The nanobody in this run was designed against a bacterial RelE/ParE family toxin from a type II toxin-antitoxin system, and the surface it came to cover spans two helices and a neighbouring strand near the toxin's N-terminus. Every structure and every change in binding described here was predicted by computation, and none was measured.

Target sequence: MIGIQWRTKALRQLKKIADQGQREKIFAAVDELRSFPDCRNVKKLKGRDQYRLRVGKWRVIFTKSLEILYIEEVKRRDEHTN

Starting nanobody, numbered sequentially along the chain: QVQLQESGGGLVQAGGSLRLSCTASGRTSDLFAMGWFRQAPGKEREFVATVIEVVNRTDYADSVKGRFTISRDNAKNTVYLQMNSLKPEDTAVYYCAAGRGYYLWRPEDVDYWGQGTQVTVSS

The predicted pose of the binder on its target:
């Protein structure tokens, strides 16, 4: 069973999203990572020890150490980011 | 760091209602959950209700479900506990709790405690 731990930085970024519906969608999508690696919308970032979960116009950066996924960042997806 | 100030406790007849409030001040940007615990004489502090601020998700102890409602004013860093249909077994000191994690189901999950407010429910 995969554990999920949110880094304080990621929680702050989530908290800054003004629309509560979007915050809830991101939170729920992260909860679904308990099925990692059998998950949709996840990609391992080339040349990095990081993964990206896509949630609409947002992306969630996470890492894996042992049996825990660490939610590192929540960022708006735009034309300048992968 | 963070200070929690409770208010609203008191004496009420069984069947009555009280509304508790708790305001967080200080370095509150890292708080992601707030809630209430209670402690009756001779008992351990027990979970009552929590709200996960960032997603407005609530949870309640089975003993208060349907009678108590937790809510939050995000602009004021204030959480409320509306207690309806009070029973003598609800008599306890009620403690505001806050955490830097987003789970507040156990006392060990709590990073900050208020000083407590007495609620007494008479028969």
């Amino acid at each position: 069973m995969i554990g999920i731990q949110w880094r304080t930085k990621a929680l702050r970024q989530l908290k800054k999203i003004a629309d509560q519906g979007q915050r809830e969608k991101i939170f729920a999508a992260v909860d679904e990572l308990r099925s990692f690696p059998d998950c949709r919308n996840v990609k391992k970032l080339k040349g990095r020890d990081q993964y990206r979960l896509r949630v609409g116009k947002w992306r969630v950066i996470f890492t894996k150490s042992l049996e825990i996924l660490y939610i590192e960042e929540v960022k708006r997806r735009d034309e300048h980011t992968n | 760091q963070v200070q929690l100030q409770e208010s609203g406790g008191g004496l009420v007849q069984a069947g009555g209602s009280l509304r508790l409030s708790c305001t967080a001040s200080g370095r509150t940007s890292d708080l992601f959950a707030m809630g209430w615990f209670r402690q009756a004489p001779g008992k351990e502090r027990e979970f009552v209700a929590t709200v996960i601020e960032v997603v407005n998700r609530t949870d309640y102890a089975d003993s208060v479900k349907g009678r108590f409602t937790i809510s939050r004013d995000n602009a004021k860093n204030t959480v409320y506990l509306q207690m309806n249909s009070l029973k003598p077994e609800d008599t306890a000191v009620y403690y505001c709790a806050a955490g830097r994690g987003y789970y507040l189901w156990r006392p060990e999950d709590v990073d900050y405690w208020g000083q407590g407010t007495q609620v007494t429910v008479s028969s």

Each trial was built on and compared with the working design, the best sequence up to that point. Changed positions always belong to the binder. The starting design had no reliable pose on the toxin, so none of its residues had known contacts.

Trial 1 changed F to E at position 32, in CDR1. Against the working design, it likely lost on binding and was dropped. Trading an aromatic ring for a negative charge left the pose uncertain, so no contact explained the loss.

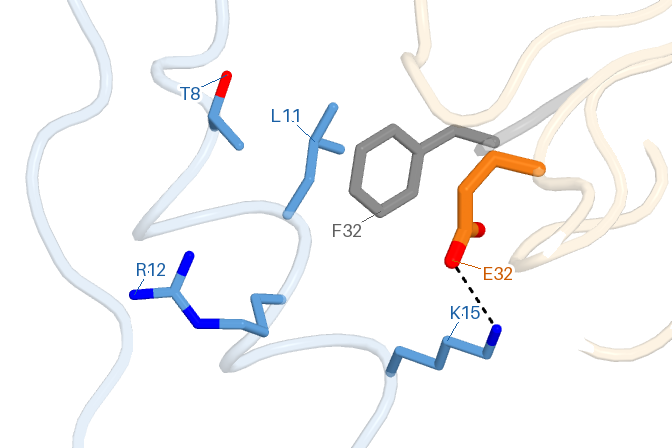
F to E at position 32 near target T8, L11, R12 and K15, with the old side chain gray, the new one orange and target residues blue. The close-ups each come from a single predicted structure, whose polar contacts are dashed; some don't hold up in repeat predictions, and the text doesn't count them.

Trial 2 changed T to I at position 28, also in CDR1. With the more hydrophobic residue in place, predicted affinity was about the same. The binder still had no settled position, and the change was not kept.

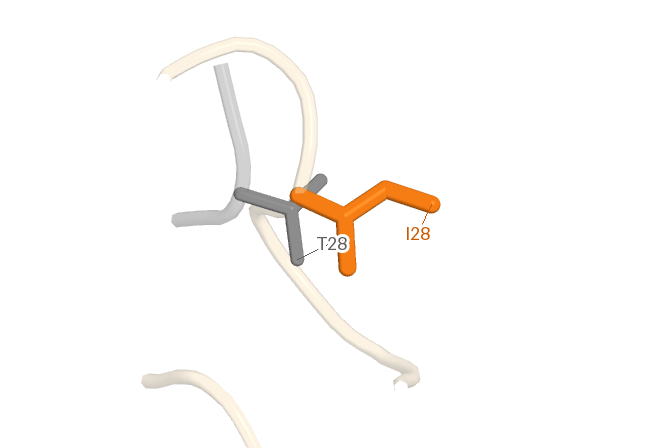
T to I at position 28, with no target residue close enough to draw.

Trial 3 changed E to I at position 53, in CDR2. This was expected to leave binding roughly as it was. The isoleucine found no lasting partner on the toxin, and the working design stood.

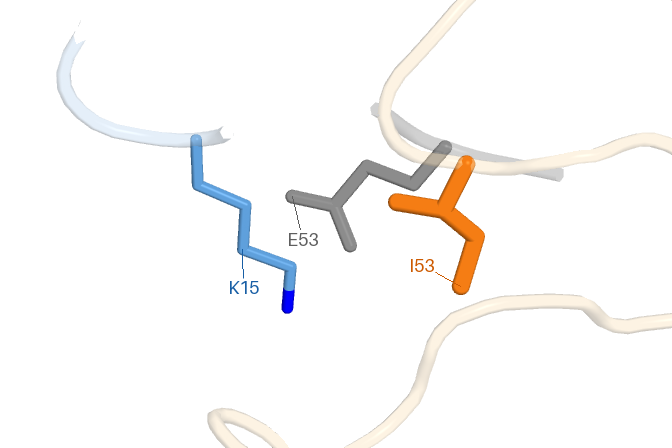
E to I at position 53, beside target K15.

Trial 4 made two CDR1 changes, S to F at position 29 and F to H at position 32. The computed verdict was detrimental. With no trustworthy pose to show why, the pair was discarded.

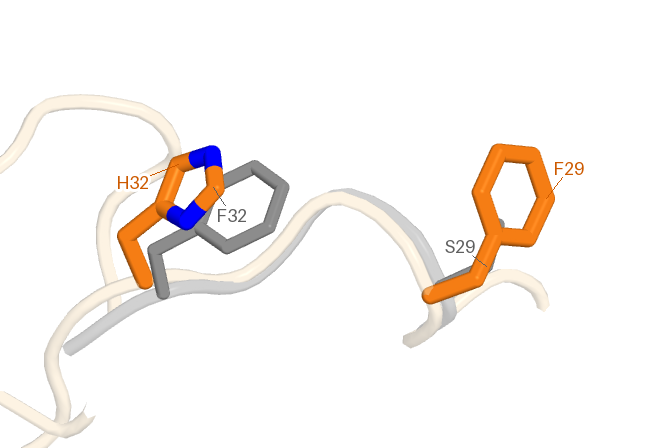
S to F at position 29 and F to H at position 32, with the old binder laid onto the new pose and no target residue in range.

Trial 5 changed F to L at position 32 and A to D at position 33 in CDR1, plus E to D at position 53 and N to D at position 56 in CDR2. The variant likely tied with the working design. Its more acidic loops did not settle the pose, and it was set aside.

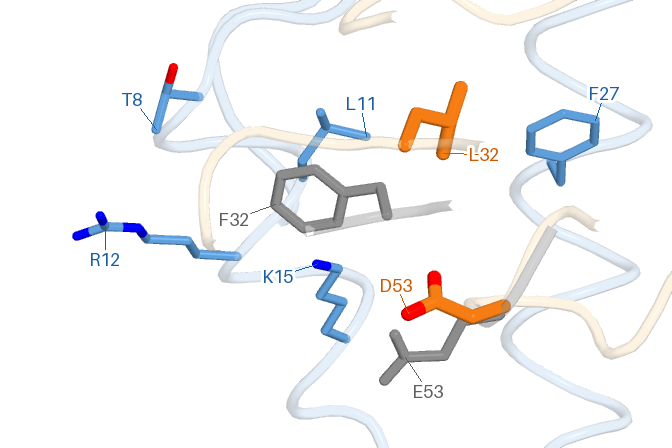
F to L at position 32 and E to D at position 53, with target T8, L11, R12, K15 and F27.

Trial 6 changed T to Y at position 28 and S to H at position 29 in CDR1, plus V to P at position 54 and R to V at position 57 in CDR2. With all four in, predicted affinity was lower. The placement stayed unresolved, leaving the cause unknown, and none was kept.

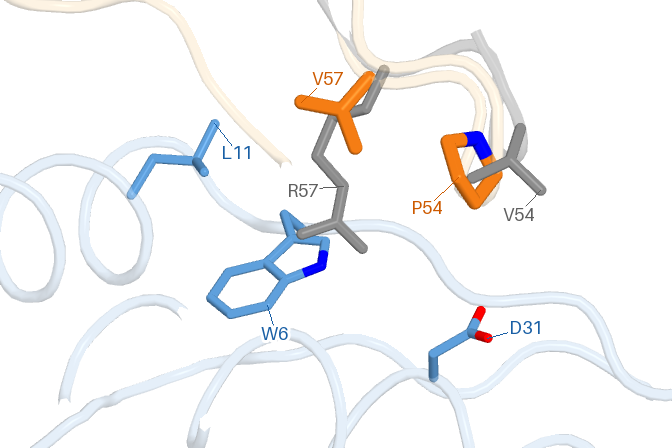
V to P at position 54 and R to V at position 57 near target W6, L11 and D31, with the old binder laid onto the new pose.

Trial 7 changed I to F at position 52 and V to L at position 54, both in CDR2. The pair was expected to improve binding greatly and became the working design. A defined pose appeared, with F52 against target F27. L54 nestled against target L11, L14 and K15 and made a backbone hydrogen bond to R23. The larger side chains probably reached a hydrophobic patch spanning both helices, though neither was tested alone.

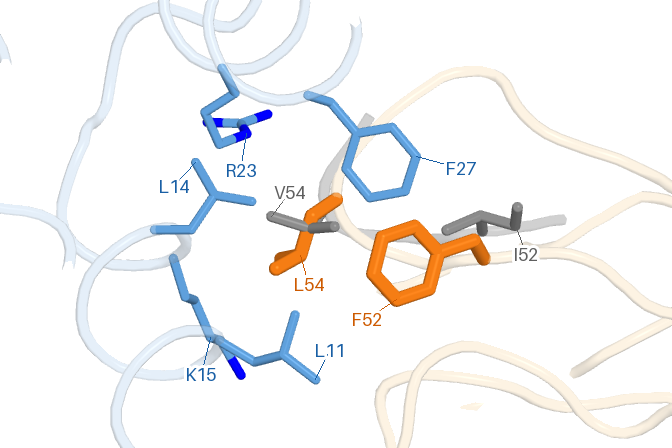
I to F at position 52 and V to L at position 54, with target L11, L14, K15, R23 and F27.

Trial 8 changed D to Y at position 30, E to R at position 53, L to D at position 54 and N to H at position 56. D30 and E53 had formed salt bridges with target R12 and K15, L54 had sat on the hydrophobic patch, and N56 had made a backbone hydrogen bond to target E24. The variant was computed to be strongly detrimental and was dropped. The pose dissolved, plausibly because both salt bridges were removed while a charge was pushed against the target's leucines.

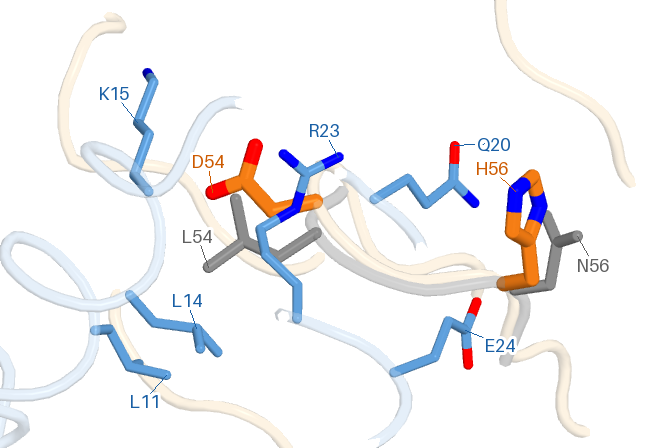
L to D at position 54 and N to H at position 56 near target L11, L14, K15, R23 and E24, with the variant laid onto the earlier pose.

Trial 9 changed F to L at position 32, which had rested on target L11, R12 and K15, and N to P at position 56, the partner of target E24. Against the working design, it likely lost by a wide margin and was rejected. No reliable pose remained. Proline is rigid and lacks a backbone NH, so it may have disrupted CDR2, but the leucine could also have contributed.

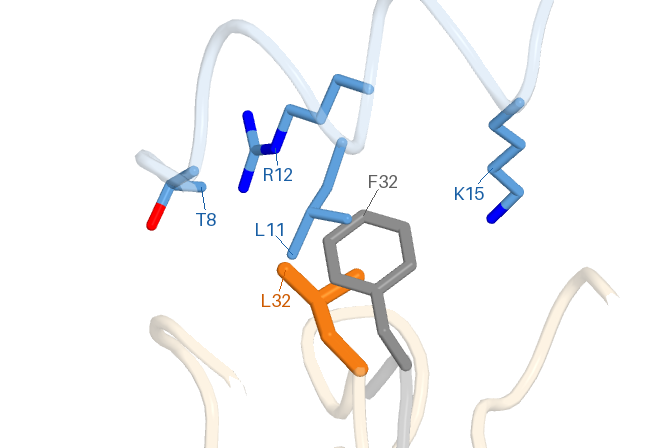
F to L at position 32, with target T8, L11, R12 and K15.

Trial 10 changed Y to N at position 102 in CDR3, where the tyrosine had leaned on target W6 and F27. Predicted affinity was essentially unchanged, and the working design stayed. The asparagine touched both residues and also L11, suggesting that the ring was dispensable.

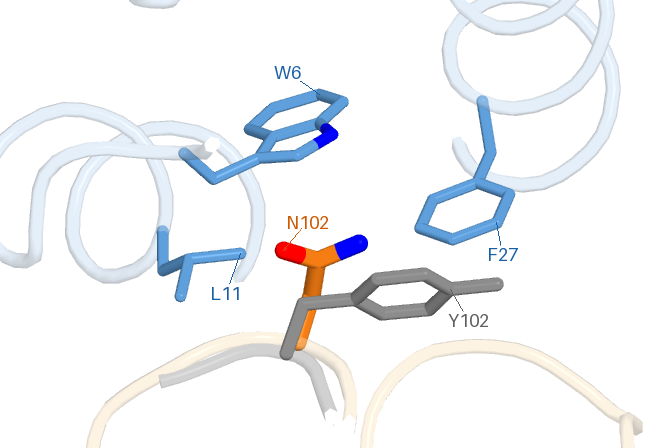
Y to N at position 102, with target W6, L11 and F27.

Trial 11 changed D to S at position 30, F to Y at position 32, N to R at position 56 and R to Y at position 100 in CDR3. D30 and F32 had both met target R12, N56 had bonded to E24, and R100 had grazed T8 and L11. The set was expected to weaken binding sharply and was not kept. R56 added a salt bridge to target E24 and contact with Q20, while Y100 only brushed L11. Y32 still touched L11 and K15 but not R12, which S30 scarcely reached. Losing that grip on R12 may have outweighed the new bridge.

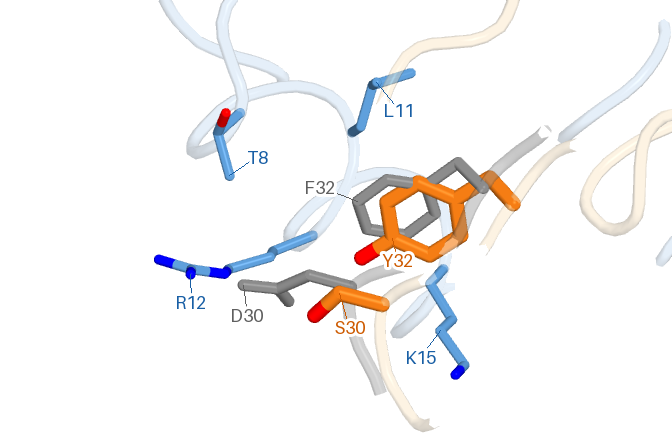
F to Y at position 32 and D to S at position 30, with target T8, L11, R12 and K15.

Trial 12 changed D to S at position 30, F to L at position 32, E to D at position 53 and L to V at position 54. Together the old residues had engaged target L11, R12, L14, K15 and R23. The computed verdict was heavily detrimental, and the variant was discarded. It had no dependable pose, perhaps because four smaller side chains gave up too much packing and charge pairing at once.

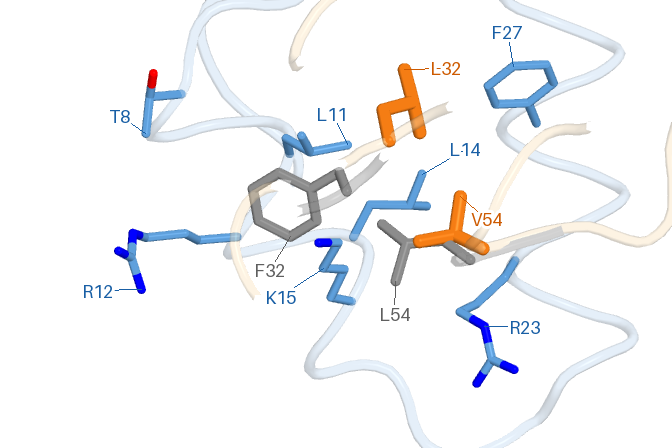
L to V at position 54 and F to L at position 32, with target L11, R12, L14, K15 and F27.

Trial 13 changed S to D at position 29, L to I at position 31, F to A at position 32 and Y to N at position 102. S29 had made a backbone hydrogen bond to target K15, and L31 had no regular partner. F32 had covered target L11, R12 and K15, and Y102 had touched W6 and F27. The variant likely won on binding and became the working design.

The pose shifted. D29 took over the salt bridge to target R12 from D30, which now hydrogen-bonded to T8. I31 brushed target L11, A32 sat against W6 and L11, and N102 hydrogen-bonded to W6 and D31 while still touching F27. F52 gained target W6 and L14, and R100 now bonded to W6 and T8, although E53 lost K15 and L54 lost L11. The small alanine may have let the binder settle toward the strand, but no single change could be credited.

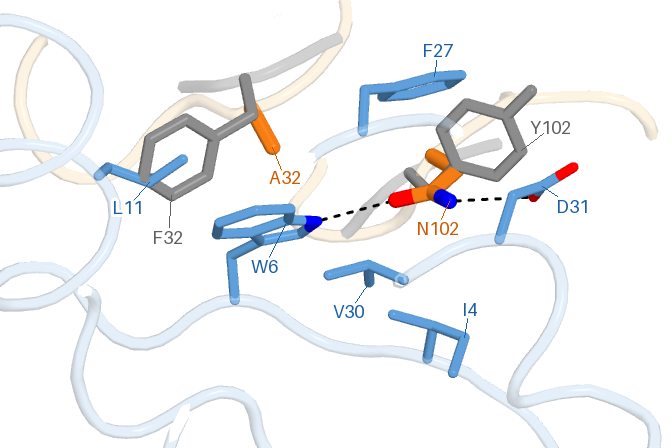
Y to N at position 102 and F to A at position 32 near target W6, L11, F27 and D31, with the old binder laid onto the new pose.

Trial 14 changed D to W at position 29, A to G at position 32, L to T at position 54 and R to Y at position 100. The old residues had supplied the bridge to target R12, packing against W6, L11, L14 and K15, and hydrogen bonds to W6, T8 and R23. With these replaced, predicted affinity was far lower, and the variant was dropped. Its pose became uncertain, probably because several anchors went together.

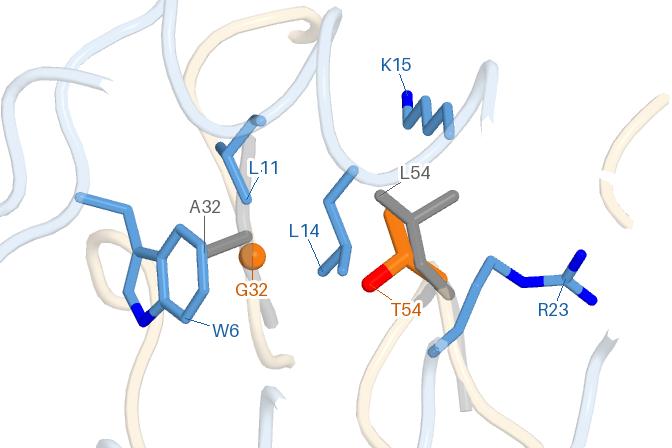
L to T at position 54 and A to G at position 32, with target W6, L11, L14, K15 and R23.

Trial 15 changed E to L at position 53, where the glutamate no longer had a stable partner. This was expected to improve binding and was carried forward. The leucine made no consistent contact either, so its contacts did not explain the gain. Any benefit was presumably indirect and dependent on context, since isoleucine here had made little difference in the starting design.

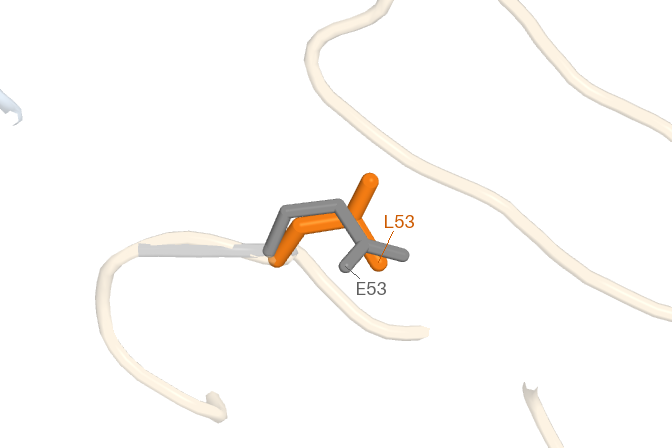
E to L at position 53, with no target residue near enough to show.

Trial 16 changed D to A at position 29 and R to Y at position 100. D29 had paired with target R12. R100 had lain against target Q5 and hydrogen-bonded to T8 and the W6 backbone, including one bond between the two backbones. The computed verdict was severely detrimental, and the working design stood. The binder lost its defined placement, likely because polar anchors on both the helix and the strand were disturbed.

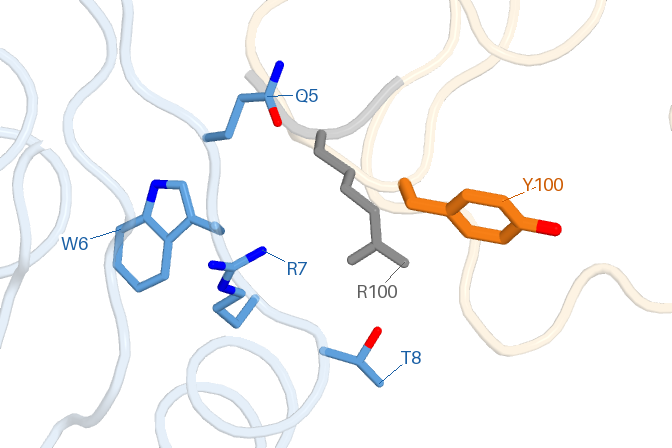
R to Y at position 100, with target Q5, W6, R7 and T8.

The best design overall came from trial 15 and carried the changes from trials 7, 13 and 15. It had a confidently modelled interface and was predicted to bind far better than the start.

Final sequence: QVQLQESGGGLVQAGGSLRLSCTASGRTDDIAAMGWFRQAPGKEREFVATVFLLVNRTDYADSVKGRFTISRDNAKNTVYLQMNSLKPEDTAVYYCAAGRGNYLWRPEDVDYWGQGTQVTVSS

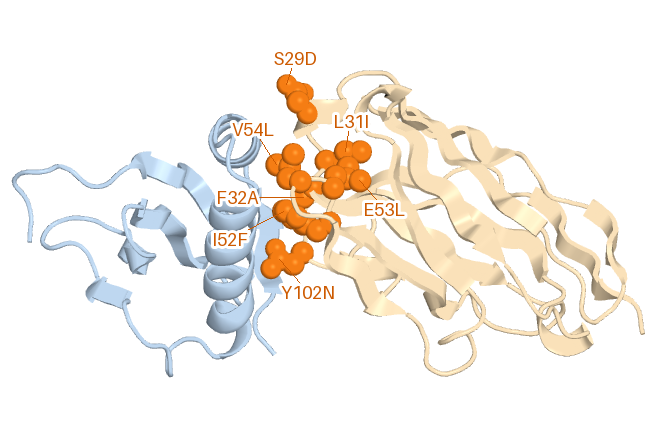
The final complex, with the target pale blue, the binder pale orange and side chains that differ from the start as orange spheres.

On this target, the predictions favored hydrophobic cover for W6, L11, L14 and F27. That meant an aromatic residue at binder position 52 and leucine at 54, which touched target L11 again in the final model, with a small alanine at 32 in the shifted pose. Binder V55, R57 and Y103 added packing around target F27, and binder W105 lay against target R34.

Around that core, the predictions favored polar partners: an acidic CDR1 side chain for target R12, supplied by D29; D30 for target T8; R100 for target T8 and the W6 backbone; and N102 for target W6 and D31. Position 53 preferred leucine to an unpaired glutamate. They disfavored variants that removed the acid facing R12, put a smaller or polar residue at 54, placed proline at 56 or swapped R100 for tyrosine, although each of those changes was only tried alongside others.